The target is glutathione S-transferase from Dioscorea zingiberensis, and the binder is a nanobody whose residues, like the target's, are numbered sequentially along the chain shown.

Target sequence: MGEKGVKLFGTWASPFSLRVELALKLKGVEYEFMDEDLQNKSQELLHYNPITKKIPVLVHNGKPLAESTVIVEYVDEAWPNGYRIMPQDPFEKAQARFWAHFIEDKCLKAVFPVYTSTGEELNKAVKEAQETLKALEKALEGKKFFGGETIGYLDIVAGWMPYLIRMTEELAGVTVVDAGTLPLLNAWFDDFLDVDVVKSSLPPKDKLYAFNRARREKLQSGQKAH

Starting binder, the first baseline: EVQLVESGGGLVQPGGSLRLSCAASGSNLIYGYKAWYRQAPGKGRELVAGISFIGKTEYADSVKGRFTISRDNAKNTLYLQMNSLRPEDTAVYYCAFNPRGSVRGKGPAYWGQGTLVTVSS

Modelled complex:
């Protein structure tokens, strides 16, 4: 009997759900996608993740697991044959986890204000994002992908950047990543988006843009009132 | 900017065969759920056949044994081989793609424009 007990609770627009989908697809693992309405979360989702009530949630053989990076590591270990996501060398694995933490703790936090700010706060947010992203380029030196010749764990964790940073640039009318200031990430953006599993998995561009424009406007409404 | 373009429809006599093709651009079909749907005059759109990204197939009961779904990942193309055609197979046939796993509980994210198949004496 094959792997019939794999369900992924997520949303079509979530970059964190996408991390898990990329991992499962790279492993050749068939899964049922449970597309949640975060304004009206299903009883199944709330049952499986009562602690944070967030997506993504992977349910494997009835056992739930939350947090996208935790799930990606689990997927790599639970299906250990075939495509490898994590480095095997203990030091390289530890370095991959360090940079994944940097992406979650520093890069996401530095980029988010670019998405929400206007005026001089936007200009400051762009500069701070560029400084933080410059540090990340160290993990990409001498490589096509963070994983080397093929995408790996860090590429999956950072995978929101190539399309969401570009979308943020379009929405806010700024440039964050270009060949002059961030040449390695600029090249990686194109290379990552050209990977077959990524191309197959990205949400529809026009729908995602409309969704994020509306979300940005809601987040900015308090800033405009001041 | 994903586009799906069907071809291969036409007029055929009962018992005949047709092969439908669906060419994709703007994305690849490799890592998603691919399907053929059909819509007969005055009726709703129904699933005819689907294929998951790992190659598992499914068929509507009305076409099992007569229709075969297949894919060519290198050409970014989906096929439907239709044999032993019947007048009730007359419909507009649509190529569909869902990038989110193999679940078909919700409608596809992308649709082609359709190709007409007419089965008539």
């Amino acid at each position: 009997m094959g792997e019939k007990g794999v369900k992924l609770f997520g949303t079509w627009a979530s970059p964190f759900s996408l991390r898990v989908e990329l991992a499962l697809k790279l492993k050749g693992v068939e899964y049922e996608f449970m597309d949640e309405d975060l304004q009206n979360k299903s009883q199944e989702l709330l049952h499986y993740n009562p602690i944070t009530k967030k997506i993504p949630v992977l349910v494997h053989n009835g056992k739930p697991l939350a947090e996208s990076t935790v799930i990606v590591e689990y997927v790599d270990e639970a299906w250990p044959n075939g495509y490898r996501i994590m480095p095997q060398d203990p030091f390289e694995k530890a370095q991959a986890r360090f940079w994944a933490h940097f992406i979650e703790d520093k890069c996401l936090k530095a980029v988010f204000p670019v998405y929400t700010s206007t005026g001089e706060e936007l200009n400051k947010a762009v500069k701070e994002a560029q400084e933080t992203l410059k540090a990340l380029e160290k993990a990409l030196e001498g490589k096509k992908f963070f994983g080397g010749e093929t995408i790996g764990y860090l590429d999956i964790v950072a995978g929101w950047m190539p399309y969401l940073i570009r979308m943020t640039e379009e929405l806010a009318g700024v440039t964050v990543v270009d060949a002059g200031t961030l040449p390695l990430l600029n090249a990686w953006f194109d290379d990552f988006l050209d990977v077959d599993v990524v191309k197959s998995s990205l949400p529809p561009k026009d729908k995602l843009y409309a969704f994020n424009r509306a979300r940005r406007e809601k987040l900015q409404s308090g800033q405009k009132a001041h | 900017e994903v586009q799906l373009v069907e071809s291969g429809g036409g007029l055929v006599q009962p018992g005949g065969s047709l092969r439908l093709s669906c060419a994709a651009s703007g994305s690849n079909l490799i890592y998603g759920y691919k399907a053929w749907y059909r819509q007969a005059p005055g009726k709703g759109r129904e699933l005819v056949a689907g294929i998951s990204f790992i190659g598992k197939t499914e068929y509507a009961d009305s076409v099992k044994g007569r229709f075969t779904i297949s894919r060519d990942n290198a050409k970014n193309t989906l096929y439907l081989q239709m044999n032993s055609l019947r007048p009730e197979d007359t419909a507009v046939y649509y190529c569909a793609f869902n990038p989110r796993g193999s679940v078909r509980g919700k409608g596809p994210a992308y649709w082609g424009q359709g190709t007409l198949v007419t089965v008539s004496s």

Every structure here is a computer model, and every verdict on binding is calculated from such models; nothing has been measured at the bench.

In the binder's first CDR loop, Ile30 packs on the target's Asp196. What happens when a candidate carries the substitution isoleucine 30 to asparagine? Computed binding goes up, and asparagine 30 joins the baseline. The new side chain only grazes the target's Ser200, so direct contact explains little. Perhaps a polar group is simply more at ease than a greasy one beside an acid and a serine.

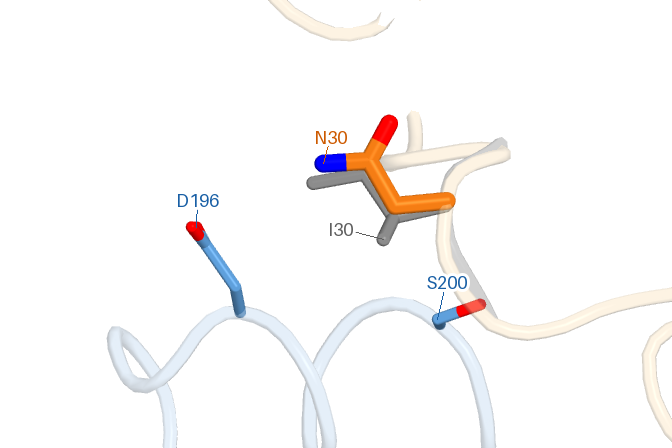
Isoleucine 30 to asparagine, with the old side chain in gray, the new one in orange, and the target's Asp196 and Ser200 in blue. These views use one predicted model apiece and draw its polar contacts as dashes; the description keeps to bonds found in a majority of the models.

Ser102 sits in the binder's CDR3, where its backbone pairs with the backbones of the target's Tyr31 and Phe33. How does the large ring of serine 102 to tyrosine fare there? It is strongly disfavored by the calculation, and the baseline stays as it is. Tyr102 packs on the target's Glu32 but keeps only the backbone pairing with Phe33. A bulky, uncharged ring is probably a poor partner for an acid.

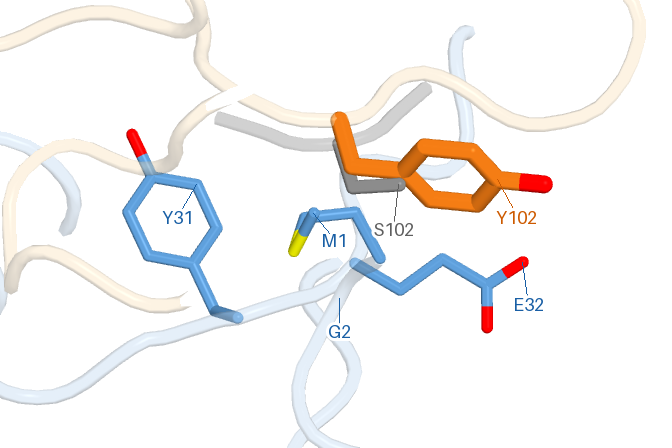
Serine 102 to tyrosine, shown with the target's Met1, Gly2, Tyr31 and Glu32.

Nearby in CDR3, the backbone of the binder's Pro99 hydrogen-bonds to the target's Lys25. Does proline 99 to glutamate, which adds a negative charge, help or hurt? Predicted binding is weaker, so proline remains. Glu99 keeps the bond to Lys25 and gains packing on the target's Ser201, yet Ser102 loses its pairing with Tyr31, and Arg104 no longer packs on Glu32. One possible reason is that the loop misses proline's rigidity.

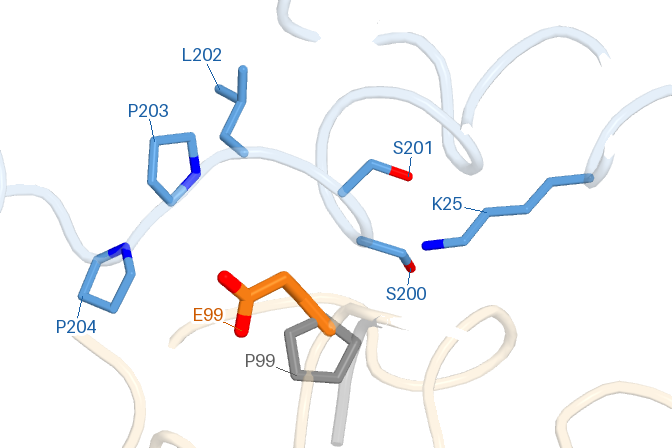
Proline 99 to glutamate, shown with the target's Lys25, Ser200, Ser201, Leu202, Pro203 and Pro204.

Return to Ser102, still held through its backbone to the target's Tyr31 and Phe33. What if the substitution is serine 102 to arginine, long and positively charged? This one is predicted to strengthen binding, and arginine 102 enters the baseline. It forms a salt bridge with the target's Glu32 and keeps the backbone pairing with Phe33. Opposite charges meeting is the likely benefit.

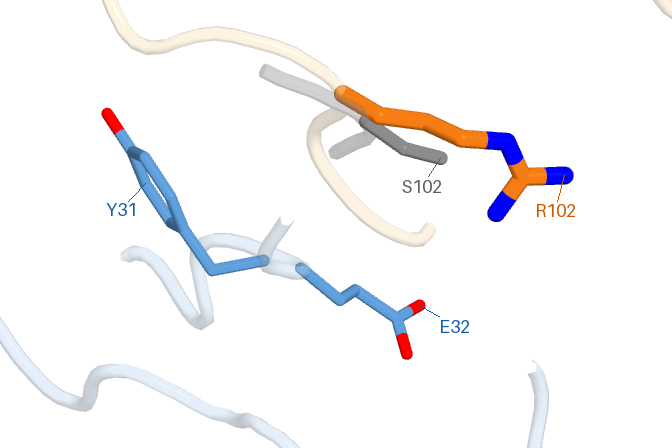
Serine 102 to arginine, shown with the target's Tyr31 and Glu32.

The binder's Arg100, also in CDR3, packs on the target's Trp12, Glu21 and Phe33, forms a salt bridge with Glu21, and bonds to the backbone of Ser201, though it lies near the like charge of Lys25. Can arginine 100 to histidine do the same work? The calculation calls it neutral, and the baseline keeps arginine. His100 still packs on the same three residues and hydrogen-bonds to Glu21. That retained contact may offset what is lost.

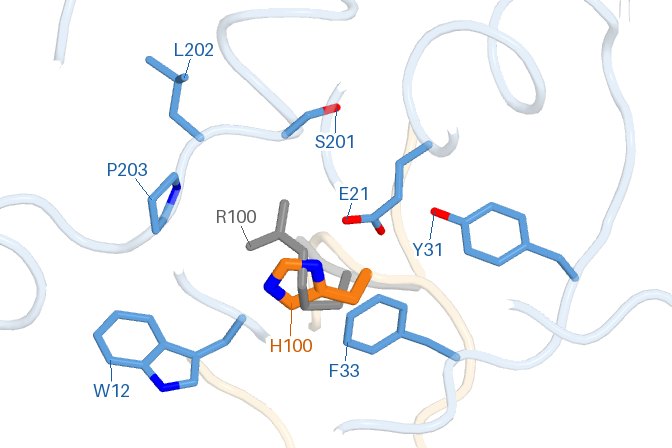
Arginine 100 to histidine, shown with the target's Trp12, Glu21, Tyr31, Phe33, Ser201, Leu202 and Pro203.

Val103 in the binder's CDR3 packs on the target's Phe33. Threonine has nearly the same size but carries a hydroxyl: what does valine 103 to threonine do? It is predicted to be beneficial, and threonine 103 becomes part of the baseline. Thr103 packs on Phe33 just as valine did, while the binder's Glu1, far away in sequence, now packs on the target's Pro204 and Lys205. The contacts at position 103 itself don't explain the gain.

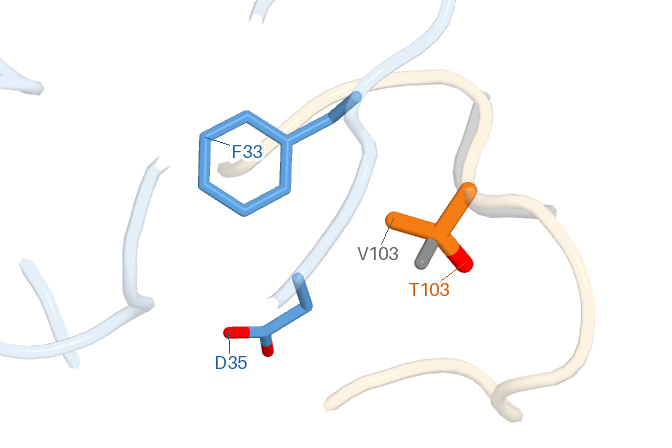
Valine 103 to threonine, shown with the target's Phe33 and Asp35.

Arg102 now pairs through its backbone with the target's Phe33, its side chain in the neighborhood of Glu32. Is the positive charge needed, or would the similarly long, uncharged side chain of arginine 102 to methionine serve? Predicted binding is far weaker, and arginine stays. Met102 keeps the backbone pairing, but contacts elsewhere disappear, including those of Asn28 and Tyr31 with the target's Ser200. Losing a positive charge near an acid is the plausible cause.

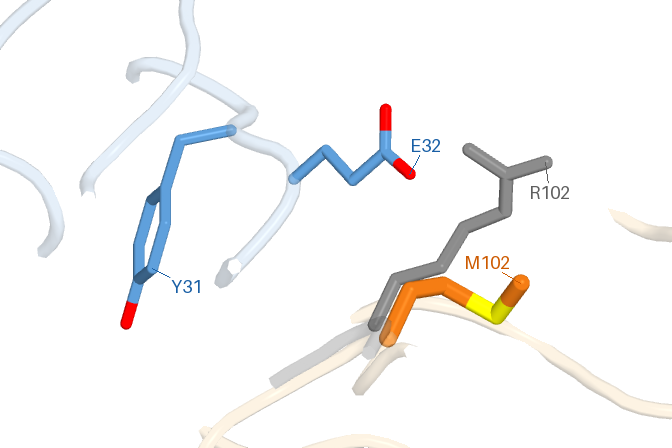
Arginine 102 to methionine, shown with the target's Tyr31 and Glu32.

Toward the end of CDR3, the binder's Tyr110 packs on the target's Pro204. Would a greasy side chain without a ring do as well, as in tyrosine 110 to isoleucine? Computed binding drops sharply, leaving the baseline unchanged. Ile110 still packs on Pro204, so contact alone is not the answer; the smaller, non-aromatic side chain probably covers the proline less well.

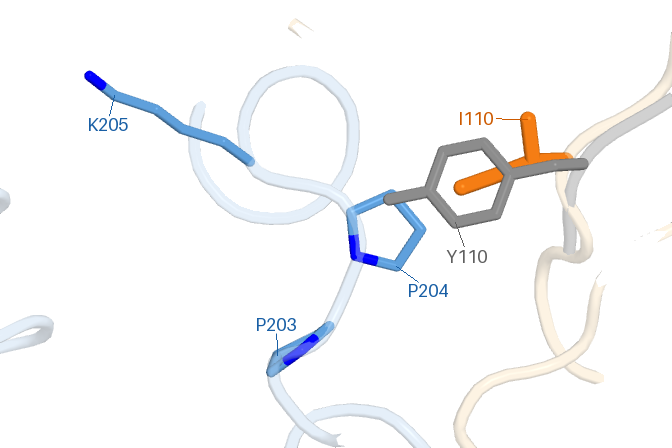
Tyrosine 110 to isoleucine, shown with the target's Pro203, Pro204 and Lys205.

The binder's Arg104, in CDR3, forms salt bridges with the target's Glu32 and Glu44, packs on Glu32 and Met34, and pairs through its backbone with Phe33, despite the like charge of Lys7 nearby. What becomes of this with arginine 104 to tryptophan? The substitution is predicted to be highly deleterious, and the baseline holds. Trp104 makes no lasting contact with the target. A large neutral ring cannot replace a positive charge between two acids.

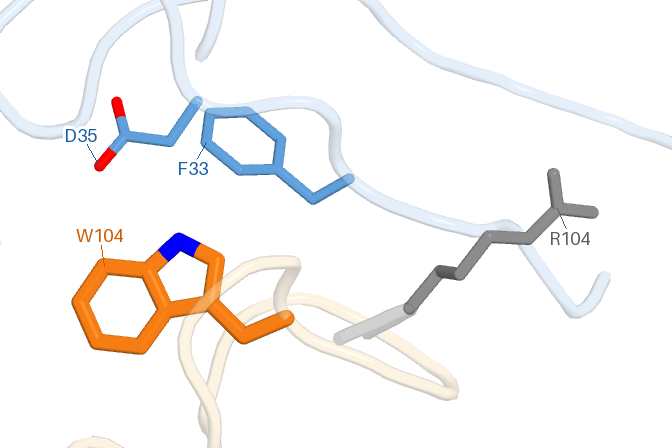
Arginine 104 to tryptophan, with the old binder laid onto the new pose and the target's Phe33 and Asp35 shown.

In the binder's CDR2, Ile54 packs on the target's Gly28 and Glu30. Does isoleucine 54 to threonine, smaller and more polar, change the picture? Barely: predicted binding is about level, and isoleucine is kept. Thr54 hydrogen-bonds to Glu30 and still packs on it, but no longer on Gly28. A polar contact may be making up for a greasy one.

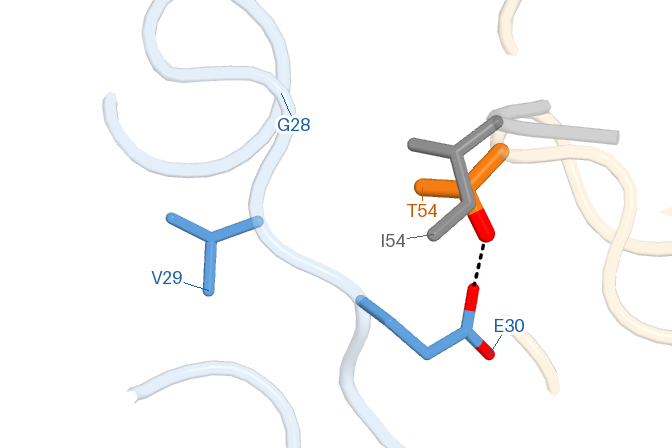
Isoleucine 54 to threonine, shown with the target's Gly28, Val29 and Glu30.

Ser27, at the start of the binder's CDR1, uses its side chain to hydrogen-bond to the backbone of the target's Lys199. What does serine 27 to proline do to that link? It is predicted to weaken binding greatly, so the baseline does not move. Pro27 has no stable contact with the target, and Tyr31 loses its backbone bond to Ser200. Proline has no hydroxyl to offer, which may be much of the problem.

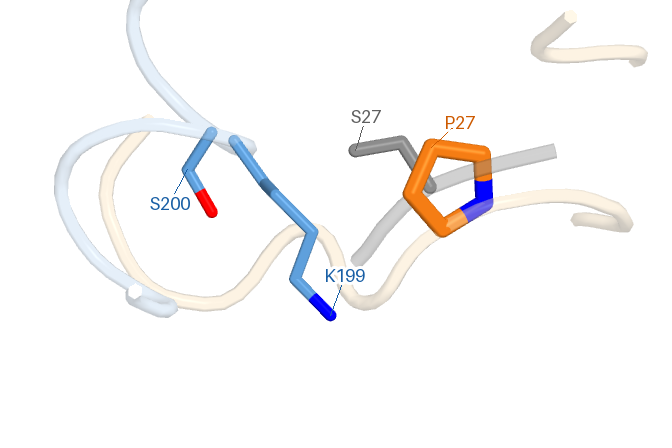
Serine 27 to proline, shown with the target's Lys199 and Ser200.

Lys106, in the binder's CDR3, forms a salt bridge with the target's Asp35, packs on it, and bonds to its backbone. How much is lost with lysine 106 to glutamine, polar but uncharged? By the calculation, almost nothing; the two are nearly equal, and lysine stays. Gln106 only brushes Asp35, while Asn28 gains packing on Asp196 and Lys199. The lost charge pair suggests a cost that the model does not show.

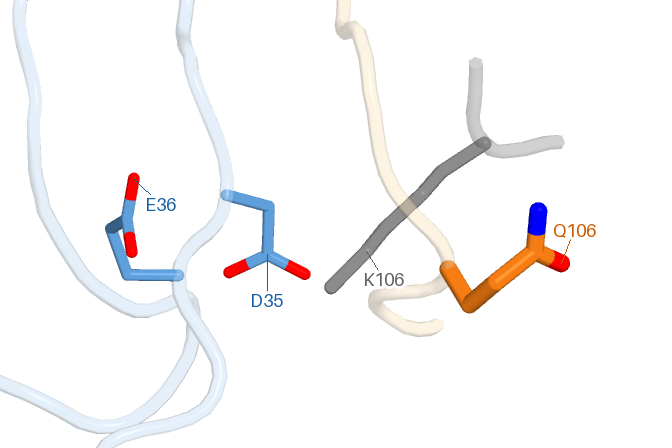
Lysine 106 to glutamine, shown with the target's Asp35 and Glu36.

Back at Ser27 and its side-chain bond to the backbone of Lys199, what if the substitution is serine 27 to alanine, which removes little more than the hydroxyl? Predicted binding is again much weaker, and serine remains. Ala27 scarcely meets the target's Ser200, and Glu1 loses its contacts with Pro204 and Lys205. The missing hydroxyl is a likely cause, as it is absent from proline too.

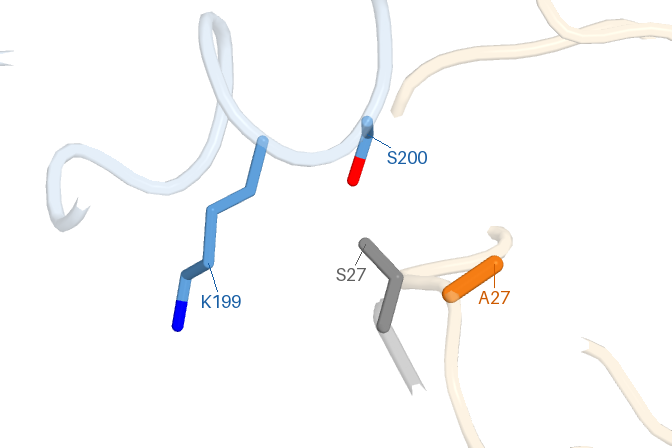
Serine 27 to alanine, shown with the target's Lys199 and Ser200.

Tyr31, in the binder's CDR1, packs on the target's Lys25, Asp196, Val197 and Ser200, and its backbone bonds to Lys25 and Ser200. Can a much smaller greasy residue fill the place, as in tyrosine 31 to valine? The calculation disfavors it heavily, and the baseline stands. The model no longer places the binder reliably, so new contacts cannot be read. Valine's small size probably leaves much of tyrosine's packing unfilled.

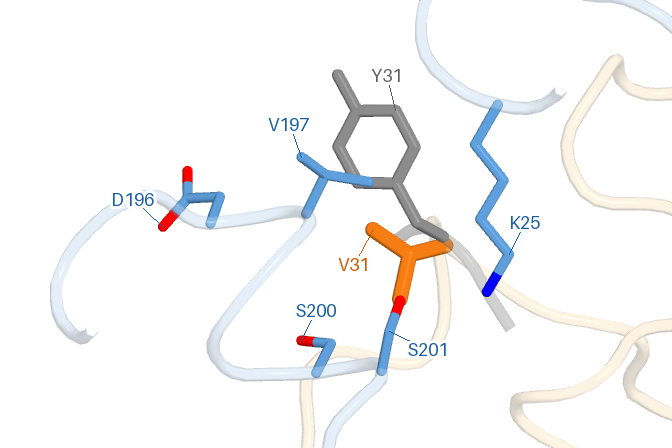
Tyrosine 31 to valine, shown with the target's Lys25, Asp196, Val197, Ser200 and Ser201.

The binder's Phe53, in CDR2, packs across the target's Lys25, Gly28, Val29 and Glu30. What does phenylalanine 53 to valine, again trading a ring for a small side chain, do? Computed binding falls steeply, so phenylalanine is retained. Val53 hardly reaches Glu30. Pro99 and Tyr110 gain contacts around Leu202 and Pro203, but these do not rescue the candidate; lost aromatic surface is the natural suspect.

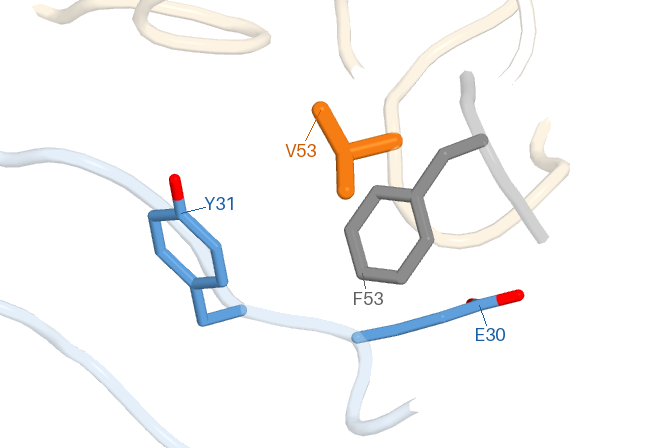
Phenylalanine 53 to valine, with the old binder laid onto the new pose and the target's Glu30 and Tyr31 shown.

Asn28, in the binder's CDR1, hydrogen-bonds to the target's Ser200 through both its side chain and its backbone. Would asparagine 28 to phenylalanine gain more by packing? Predicted binding is weaker, and asparagine stays. Phe28 does pack on Lys199 and Ser200 and keeps the backbone bond, but the side-chain bond goes, as does Ser27's bond to Lys199. A greasy ring seems a poor exchange for a polar group here.

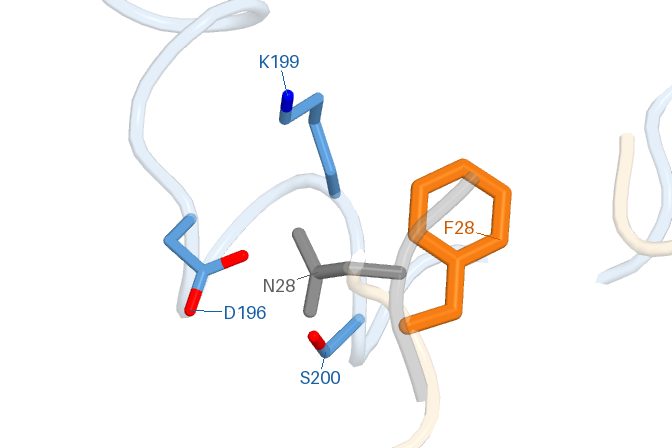
Asparagine 28 to phenylalanine, shown with the target's Asp196, Lys199 and Ser200.

Pro99 now packs on the target's Ser201 as well as bonding through its backbone to Lys25. Does the greasy, flexible proline 99 to leucine suit the site? It is predicted to weaken binding severely, and proline keeps its place. Leu99 preserves the bond to Lys25 and packs on Pro203 and Pro204, yet Glu1 loses its contacts. As with glutamate, the loss of proline's rigidity may matter.

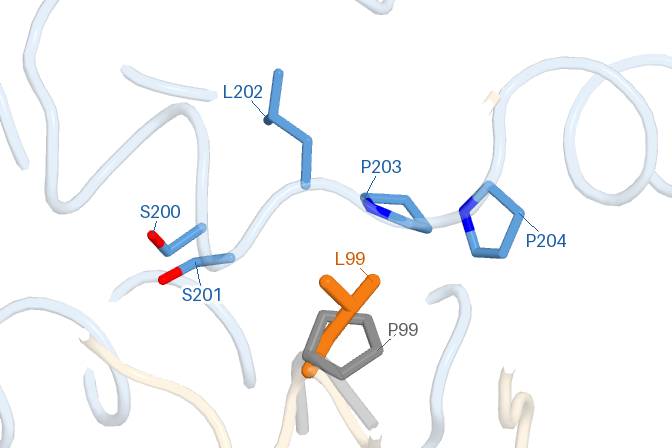
Proline 99 to leucine, shown with the target's Ser200, Ser201, Leu202, Pro203 and Pro204.

The best design is therefore the starting binder with asparagine 30, arginine 102 and threonine 103, and its predicted binding is far stronger than the start's.

Final binder: EVQLVESGGGLVQPGGSLRLSCAASGSNLNYGYKAWYRQAPGKGRELVAGISFIGKTEYADSVKGRFTISRDNAKNTLYLQMNSLRPEDTAVYYCAFNPRGRTRGKGPAYWGQGTLVTVSS

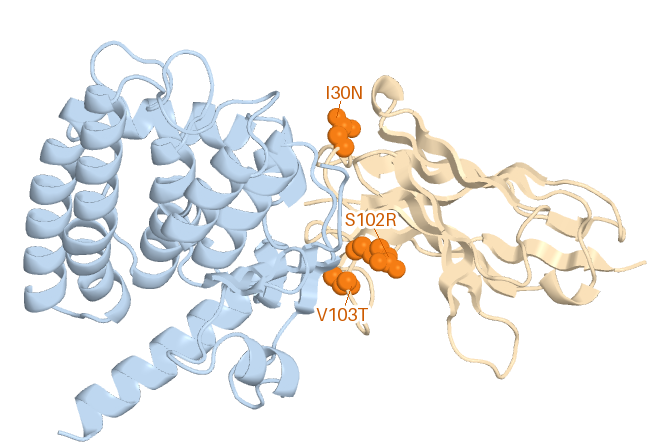
The whole final complex, with the target in pale blue, the binder in pale orange, and the side chains that differ from the start as orange spheres.

What does this target want from a binder? The predictions favor positive charge facing its acidic strand: arginine at 102 and 104, near Glu32, where the neutral replacements tried all fare much worse. They favor aromatic rings at 31, 53 and 110, since a smaller aliphatic side chain costs heavily at each. In CDR1 they favor small or polar groups: serine at 27, whose hydroxyl reaches Lys199, asparagine at 28, and asparagine rather than isoleucine at 30. Proline at 99 is best kept, as both an acid and a greasy side chain do worse there. Threonine at 103 is favored over valine, though the contacts do not say why. Positions 54, 100 and 106 look more forgiving, at least toward threonine, histidine and glutamine respectively. Above all, avoid bulky neutral side chains beside the acids, and do not assume that a surviving contact means surviving affinity: isoleucine 110 and leucine 99 both still touch the target, and both are predicted to bind much more weakly.